The target is an archaeal ubiquitin-like domain-containing protein.

Target sequence: METDIEVVNARDGTSLRVDMSDDCTVDSVRKIVEEYWGERAGTYLLRNGTDIISDDTPLVGGETYYVVPMPSVSR

Starting antibody Fv, with heavy (HC) and light (LC) chains each numbered sequentially: VH: EVKLEESGGGLVQPGGSMKLSCATSGFTFNDYIMDWVRQSPEKGLEWVAEIVTKEYYYATYYAESVKGRFTISRDDSKRRVYLQMNTLRAEDTGIYYCTGLDYGPGAFLYWGQGTLVTVSA VL: DVVMTQTPLSLPVSLGNQASISCRSSQSPPKNVQILNLHWYLQKPGQSPKLLIYKIDNRHSGVPDRFSGSGSGTDFTLKISRVEAEDLGVYFCSQGLQYRITFGSGTKLEIK

All structures and outcomes described here are predicted by computation, and none has been measured.

The first trial puts tyrosine in place of HC Glu55 and proline in place of HC Tyr56, both in CDR-H2, for a predicted loss. HC Tyr56 hydrogen-bonds to the target's Ala10 backbone and rests against Ala10, Arg11 and Pro69. Proline keeps none of this, probably costing more than the new tyrosine recovers by brushing Pro69.

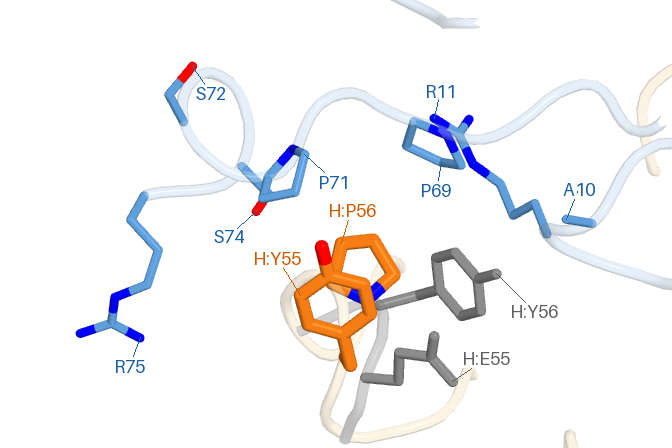
Tyrosine in place of HC Glu55 and proline in place of HC Tyr56, old side chains gray and new ones orange, near target Ala10, Arg11 and Pro69 in blue. Throughout, dashed lines are the polar contacts of just the one model drawn; the text counts only contacts that most of the models share.

Tyrosine in place of LC Leu36, in CDR-L1, is predicted to be very harmful. Leucine lies against target strand residues Glu6, Ser15, Leu16 and Arg17, pairing its backbone with Ser15. The variant cannot be placed confidently, perhaps because the ring fits this surface poorly.

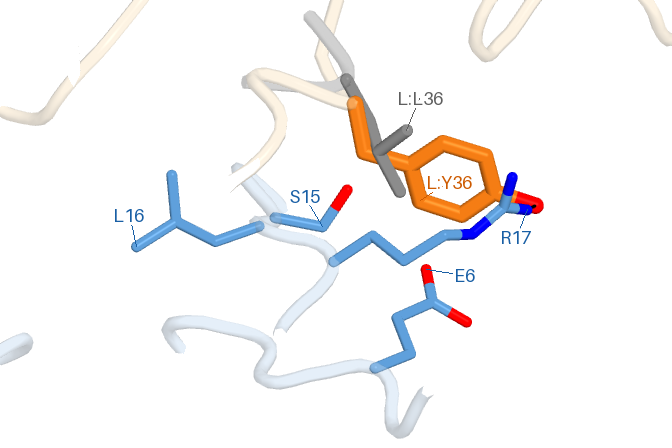
Tyrosine in place of LC Leu36, with target Glu6, Ser15, Leu16 and Arg17.

Three CDR-L1 changes follow: valine in place of LC Pro29, glycine in place of LC Gln34 and isoleucine in place of LC Asn37. They are predicted to destabilize the complex severely. Originally, the proline grazes target Tyr36, the glutamine pairs backbones with Arg17, and the asparagine hydrogen-bonds to Ser15. No reliable pose remains; strand pairing may suffer, but no single change can be blamed.

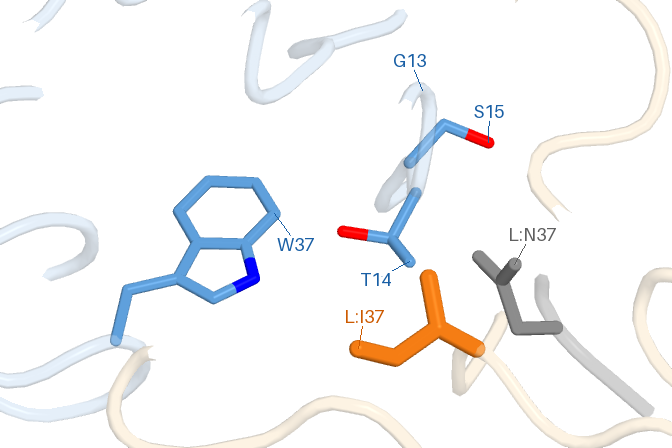
Isoleucine in place of LC Asn37, with target Gly13, Thr14 and Ser15.

Isoleucine in place of LC Leu36 brings a large predicted loss and leaves the binding geometry uncertain. Since isoleucine matches leucine in size and hydrophobicity but branches nearer the backbone, the target strand seems to select for shape.

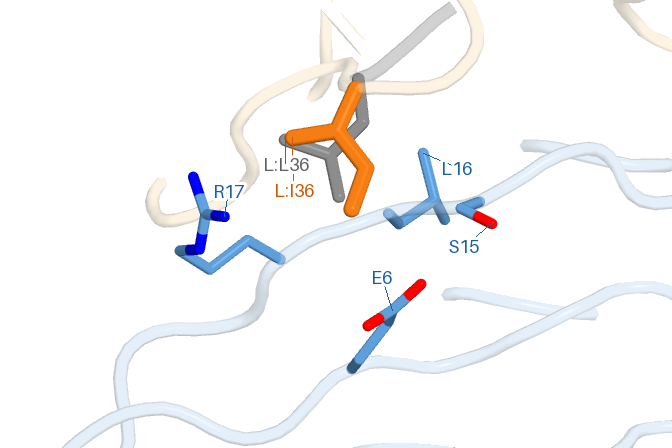
Isoleucine in place of LC Leu36, with target Glu6, Ser15, Leu16 and Arg17.

The next trial combines phenylalanine in place of HC Ile33 (CDR-H1) with leucine in place of LC Gln98 and serine in place of LC Tyr99 (CDR-L3), and is predicted to be harmful. The CDR-H1 contact shifts from target Asp12 to Ala10 and Arg11, while serine gains a backbone hydrogen bond to Asp12. Leucine still meets target Trp37 but cannot reproduce glutamine's hydrogen bond to the Tyr36 backbone, one plausible cost.

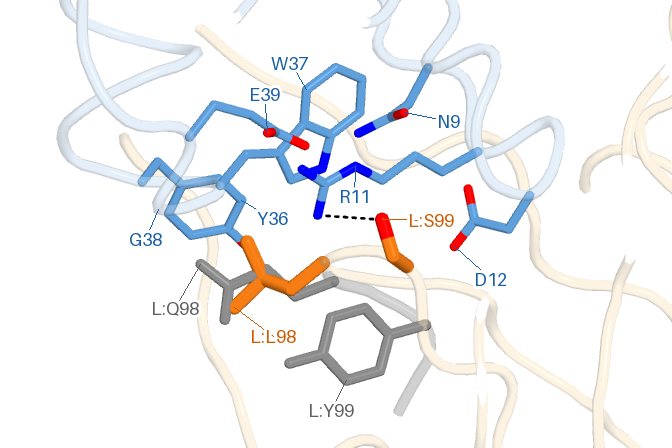
Leucine in place of LC Gln98 and serine in place of LC Tyr99, with target Asp12, Tyr36 and Trp37.

Arginine in place of HC Tyr103, in CDR-H3, is predicted to be helpful and enters the working design. It retains tyrosine's hydrogen bonds to the target's Ala10 and Arg11 backbone, though its packing narrows to Arg11 and Asp12. Positive charge may suit the acidic Asp12, even without a salt bridge. Elsewhere, an unfavorable approach of HC Glu50 to Asp12 disappears, and LC Lys55 hydrogen-bonds to target Ser15.

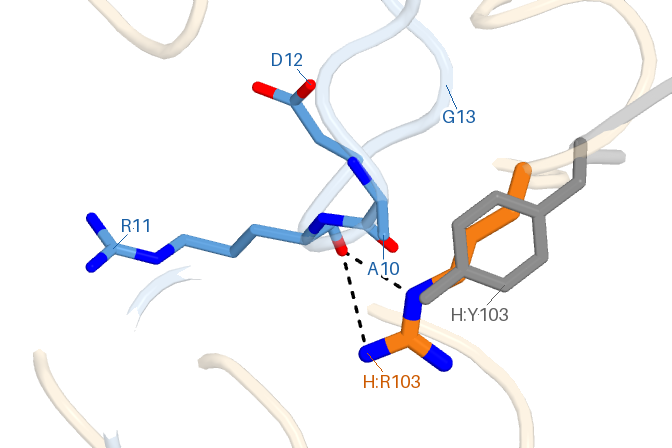
Arginine in place of HC Tyr103, with target Ala10 through Gly13.

Glutamine in place of HC Ile33 is predicted to be harmless, and is not kept. Contact with target Asp12 fades and HC Arg103 loses its hydrogen bonds to the loop, but gains elsewhere, including a bond from LC Gln98 to the target's Glu35 backbone, may compensate.

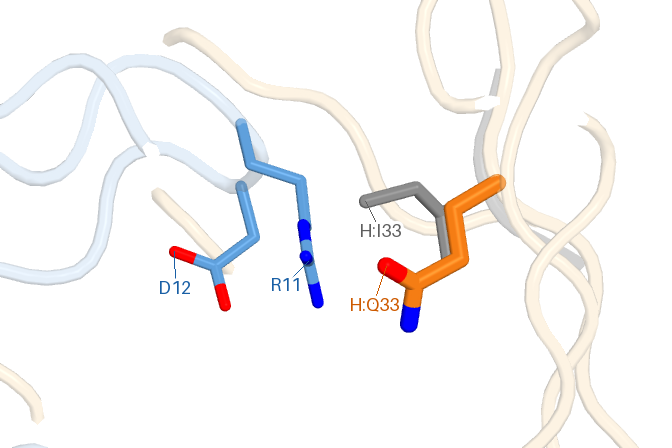
Glutamine in place of HC Ile33, with target Arg11 and Asp12.

Phenylalanine in place of HC Tyr56, together with aspartate in place of LC Val33 in CDR-L1, gives a large predicted loss. The tyrosine sits against target Arg11 and Pro69, and the valine against helix residues Ile32 and Tyr36. The variant finds no dependable orientation. Charge on that hydrophobic patch is the likelier cause, although the changes are not separated.

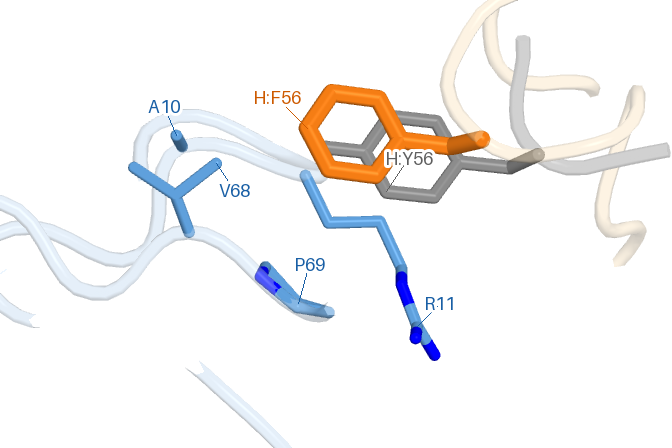
Phenylalanine in place of HC Tyr56, with target Ala10, Arg11 and Pro69.

With histidine in place of HC Tyr56, the prediction is essentially unchanged, and tyrosine stays. The smaller ring still covers target Arg11 and Pro69, which apparently suffices even though HC Arg103 gives up its hydrogen bonds to the target backbone.

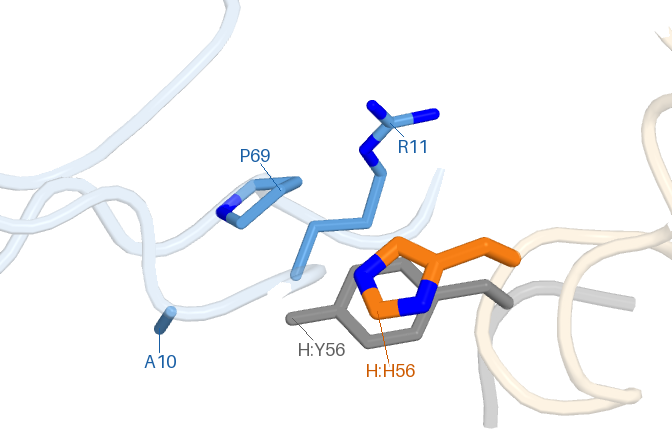
Histidine in place of HC Tyr56, with target Ala10, Arg11 and Pro69.

Leucine in place of HC Phe108 (CDR-H3) and arginine in place of LC Pro30 (CDR-L1) yield a predicted gain, and both join the working design. Where proline only skims target Tyr36, arginine lies against it, hydrogen-bonds to it through the backbone, and forms a salt bridge with Glu35. This charge pairing is the likelier source of the gain, since neither residue at HC 108 steadily contacts the target, but an indirect contribution remains possible.

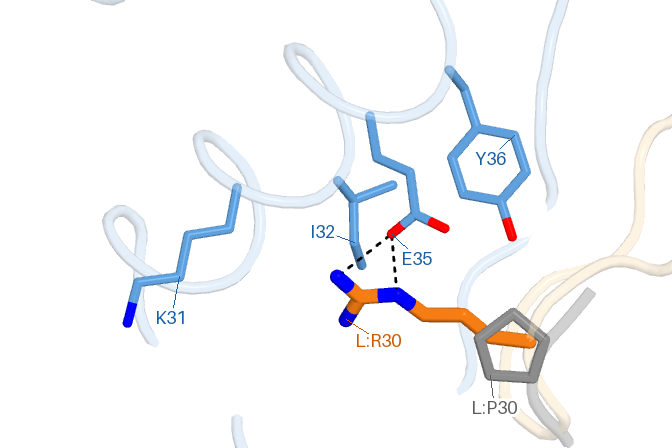
Arginine in place of LC Pro30, with target Ile32, Glu35 and Tyr36.

Tyrosine in place of LC Asn32, in CDR-L1, is predicted to be harmless and is not adopted. Backbone pairing with target Asp19 persists, as it needs no particular side chain. New contact with target Ile32 may be offset by LC Arg30 no longer resting on Tyr36.

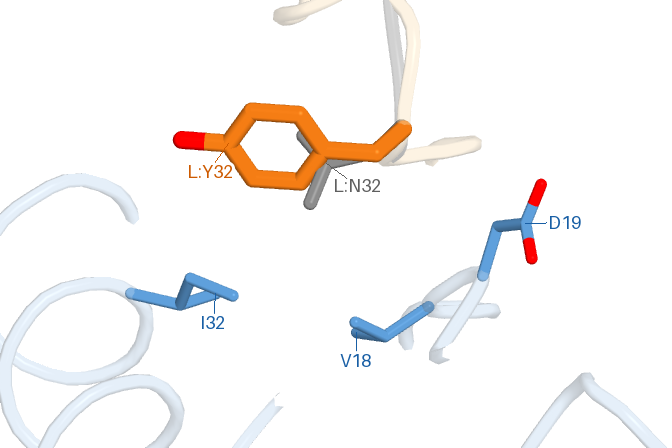
Tyrosine in place of LC Asn32, with target Val18, Asp19 and Ile32.

Alanine in place of HC Arg103, leucine in place of LC Asn32 and tyrosine in place of LC Gln98 are together predicted to destabilize the complex. Leucine preserves the pairing with target Asp19. Alanine, however, touches only Asp12, abandoning Arg11 and its backbone hydrogen bond, while tyrosine keeps Trp37 but loses Tyr36. Either lost anchor could account for the decline.

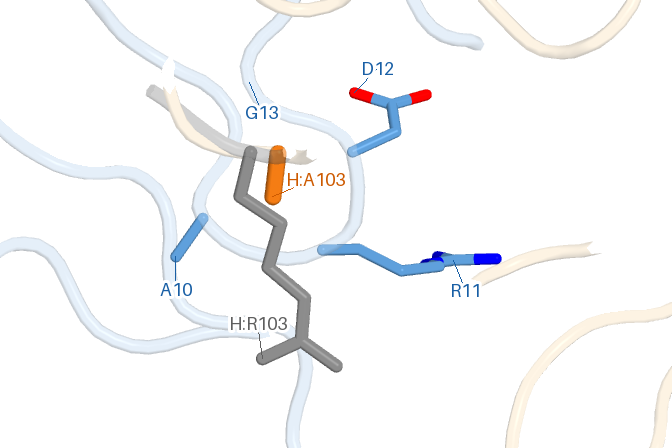
Alanine in place of HC Arg103, with target Ala10 through Gly13.

Histidine in place of LC Asn37 is predicted to be harmful. Asparagine now touches only target Thr14, and histidine adds packing and a hydrogen bond at Ser15. Yet LC Lys55, in CDR-L2, loses its hydrogen bonds to target Gly13 and Ser15, suggesting that the ring gains contacts at a neighbor's expense.

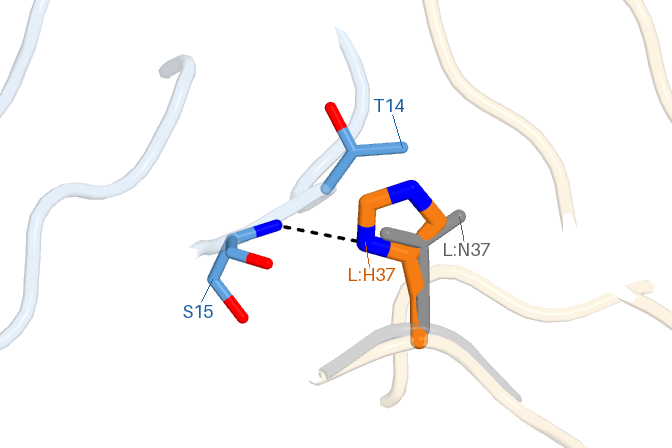
Histidine in place of LC Asn37, with target Thr14 and Ser15.

Phenylalanine in place of HC Leu101 and alanine in place of HC Gly106, both in CDR-H3, accompany aspartate in place of LC Asn37. The set is predicted to stabilize the complex and is carried into the working design. Phenylalanine maintains contact with target Asp12, and alanine's methyl settles against Gly13 and Thr14, where glycine offers little. Aspartate keeps Thr14 and adds a hydrogen bond to the Ser15 backbone without costing LC Lys55 its bonds. The individual contributions are unresolved.

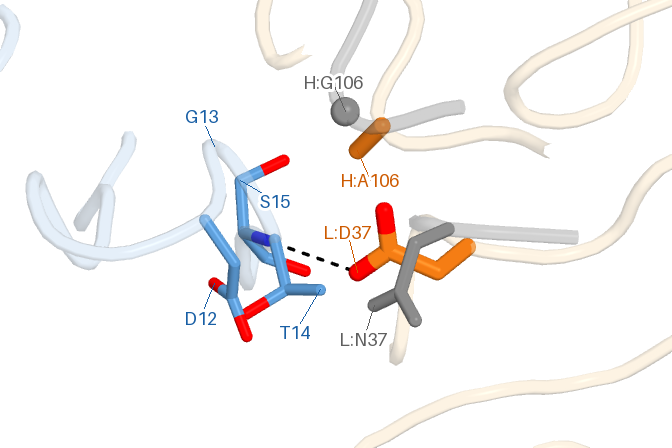
Aspartate in place of LC Asn37 and alanine in place of HC Gly106, with target Asp12 through Ser15.

Methionine in place of HC Tyr56 is predicted to be neutral, so tyrosine remains. Contact with target Arg11 survives, while Pro69 and the hydrogen bonds to the Ala10 and Arg11 backbone are lost. Covering Arg11 may matter more here than having a ring or hydroxyl.

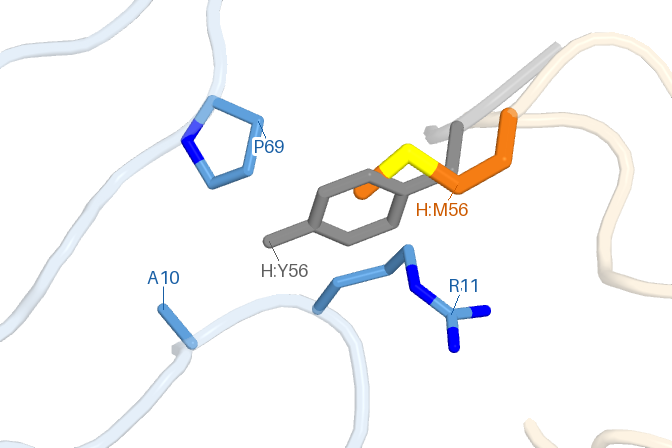
Methionine in place of HC Tyr56, with target Ala10, Arg11 and Pro69.

A large predicted loss follows from asparagine in place of LC Val33. Valine nestles among target Leu16, Ile32 and Tyr36, whereas the variant has no well-defined placement. As with aspartate earlier, burying a polar group among hydrophobic side chains is probably costly, and here the change is isolated.

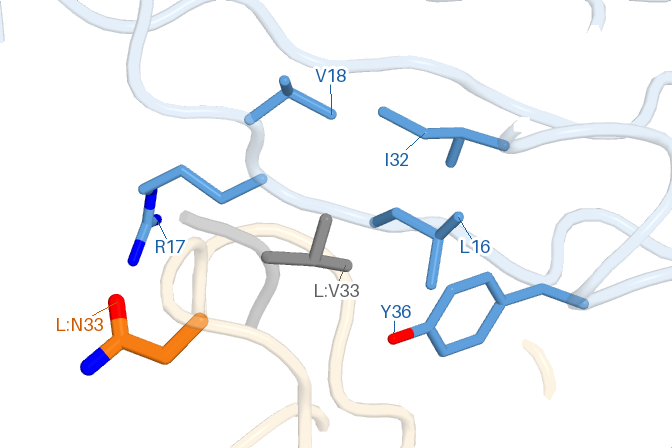
Asparagine in place of LC Val33, overlaid on the earlier design's pose, with target Leu16, Ile32 and Tyr36.

Glutamate in place of LC Arg30, phenylalanine in place of LC Asp37 and valine in place of LC Tyr99 are predicted to be strongly harmful. Glutamate turns the salt bridge with target Glu35 into a meeting of like charges. Phenylalanine spreads over Thr14, Ser15 and Leu16, but both it and LC Lys55 lack the former hydrogen bonds to Ser15. Valine forfeits tyrosine's hydrogen bonds to target Arg11 and Glu39. All three may contribute.

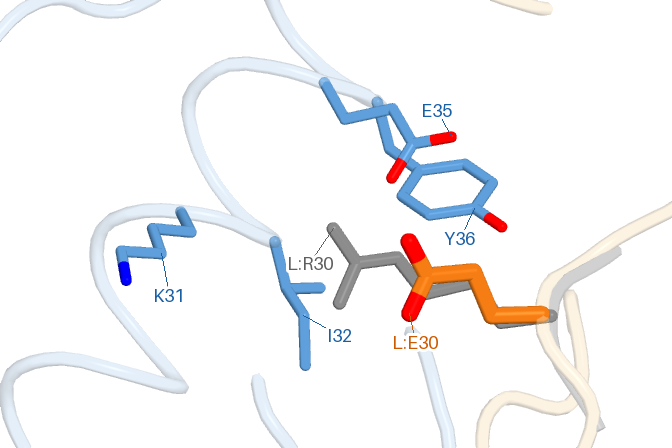
Glutamate in place of LC Arg30, with target Ile32, Glu35 and Tyr36.

The best design overall carries HC Phe101, Arg103, Ala106 and Leu108 with LC Arg30 and Asp37. It shows a large predicted gain over the start, with a confidently modelled interface.

Final sequence: VH: EVKLEESGGGLVQPGGSMKLSCATSGFTFNDYIMDWVRQSPEKGLEWVAEIVTKEYYYATYYAESVKGRFTISRDDSKRRVYLQMNTLRAEDTGIYYCTGFDRGPAALLYWGQGTLVTVSA VL: DVVMTQTPLSLPVSLGNQASISCRSSQSPRKNVQILDLHWYLQKPGQSPKLLIYKIDNRHSGVPDRFSGSGSGTDFTLKISRVEAEDLGVYFCSQGLQYRITFGSGTKLEIK

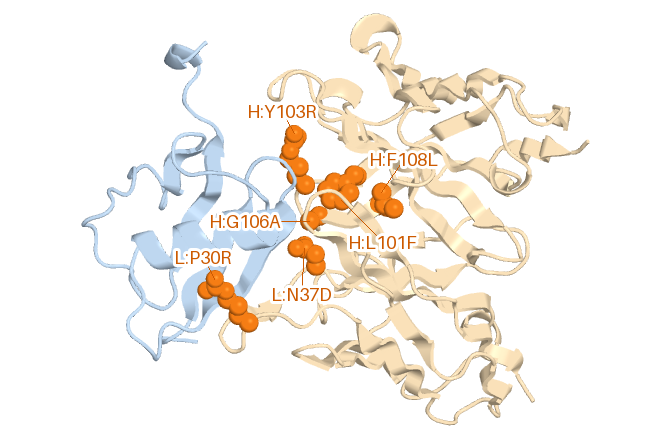
The final complex, target in pale blue and binder in pale orange, with side chains that differ from the start as orange spheres.

The predictions favor a binder whose CDR-L1 pairs with the target strand, through the backbones of LC 32, 34 and 36 against Asp19, Arg17 and Ser15. They favor leucine at LC 36 and a small hydrophobic residue at LC 33, facing target Leu16, Ile32 and Tyr36. A compact polar residue suits LC 37, alongside LC Lys55. Along the target helix, they favor positive charge at LC 30 opposite Glu35, and glutamine at LC 98 to reach the Tyr36 backbone, though both rest on combined changes. At the target's Ala10 to Gly13 loop, they favor arginine at HC 103, with Arg11 also engaged by LC Tyr99 and by tyrosine, histidine or methionine at HC 56.

The predictions most clearly disfavor a polar residue at LC 33, isoleucine or tyrosine at LC 36, and histidine at LC 37. Less directly, they argue against an acid at LC 30 and proline at HC 56.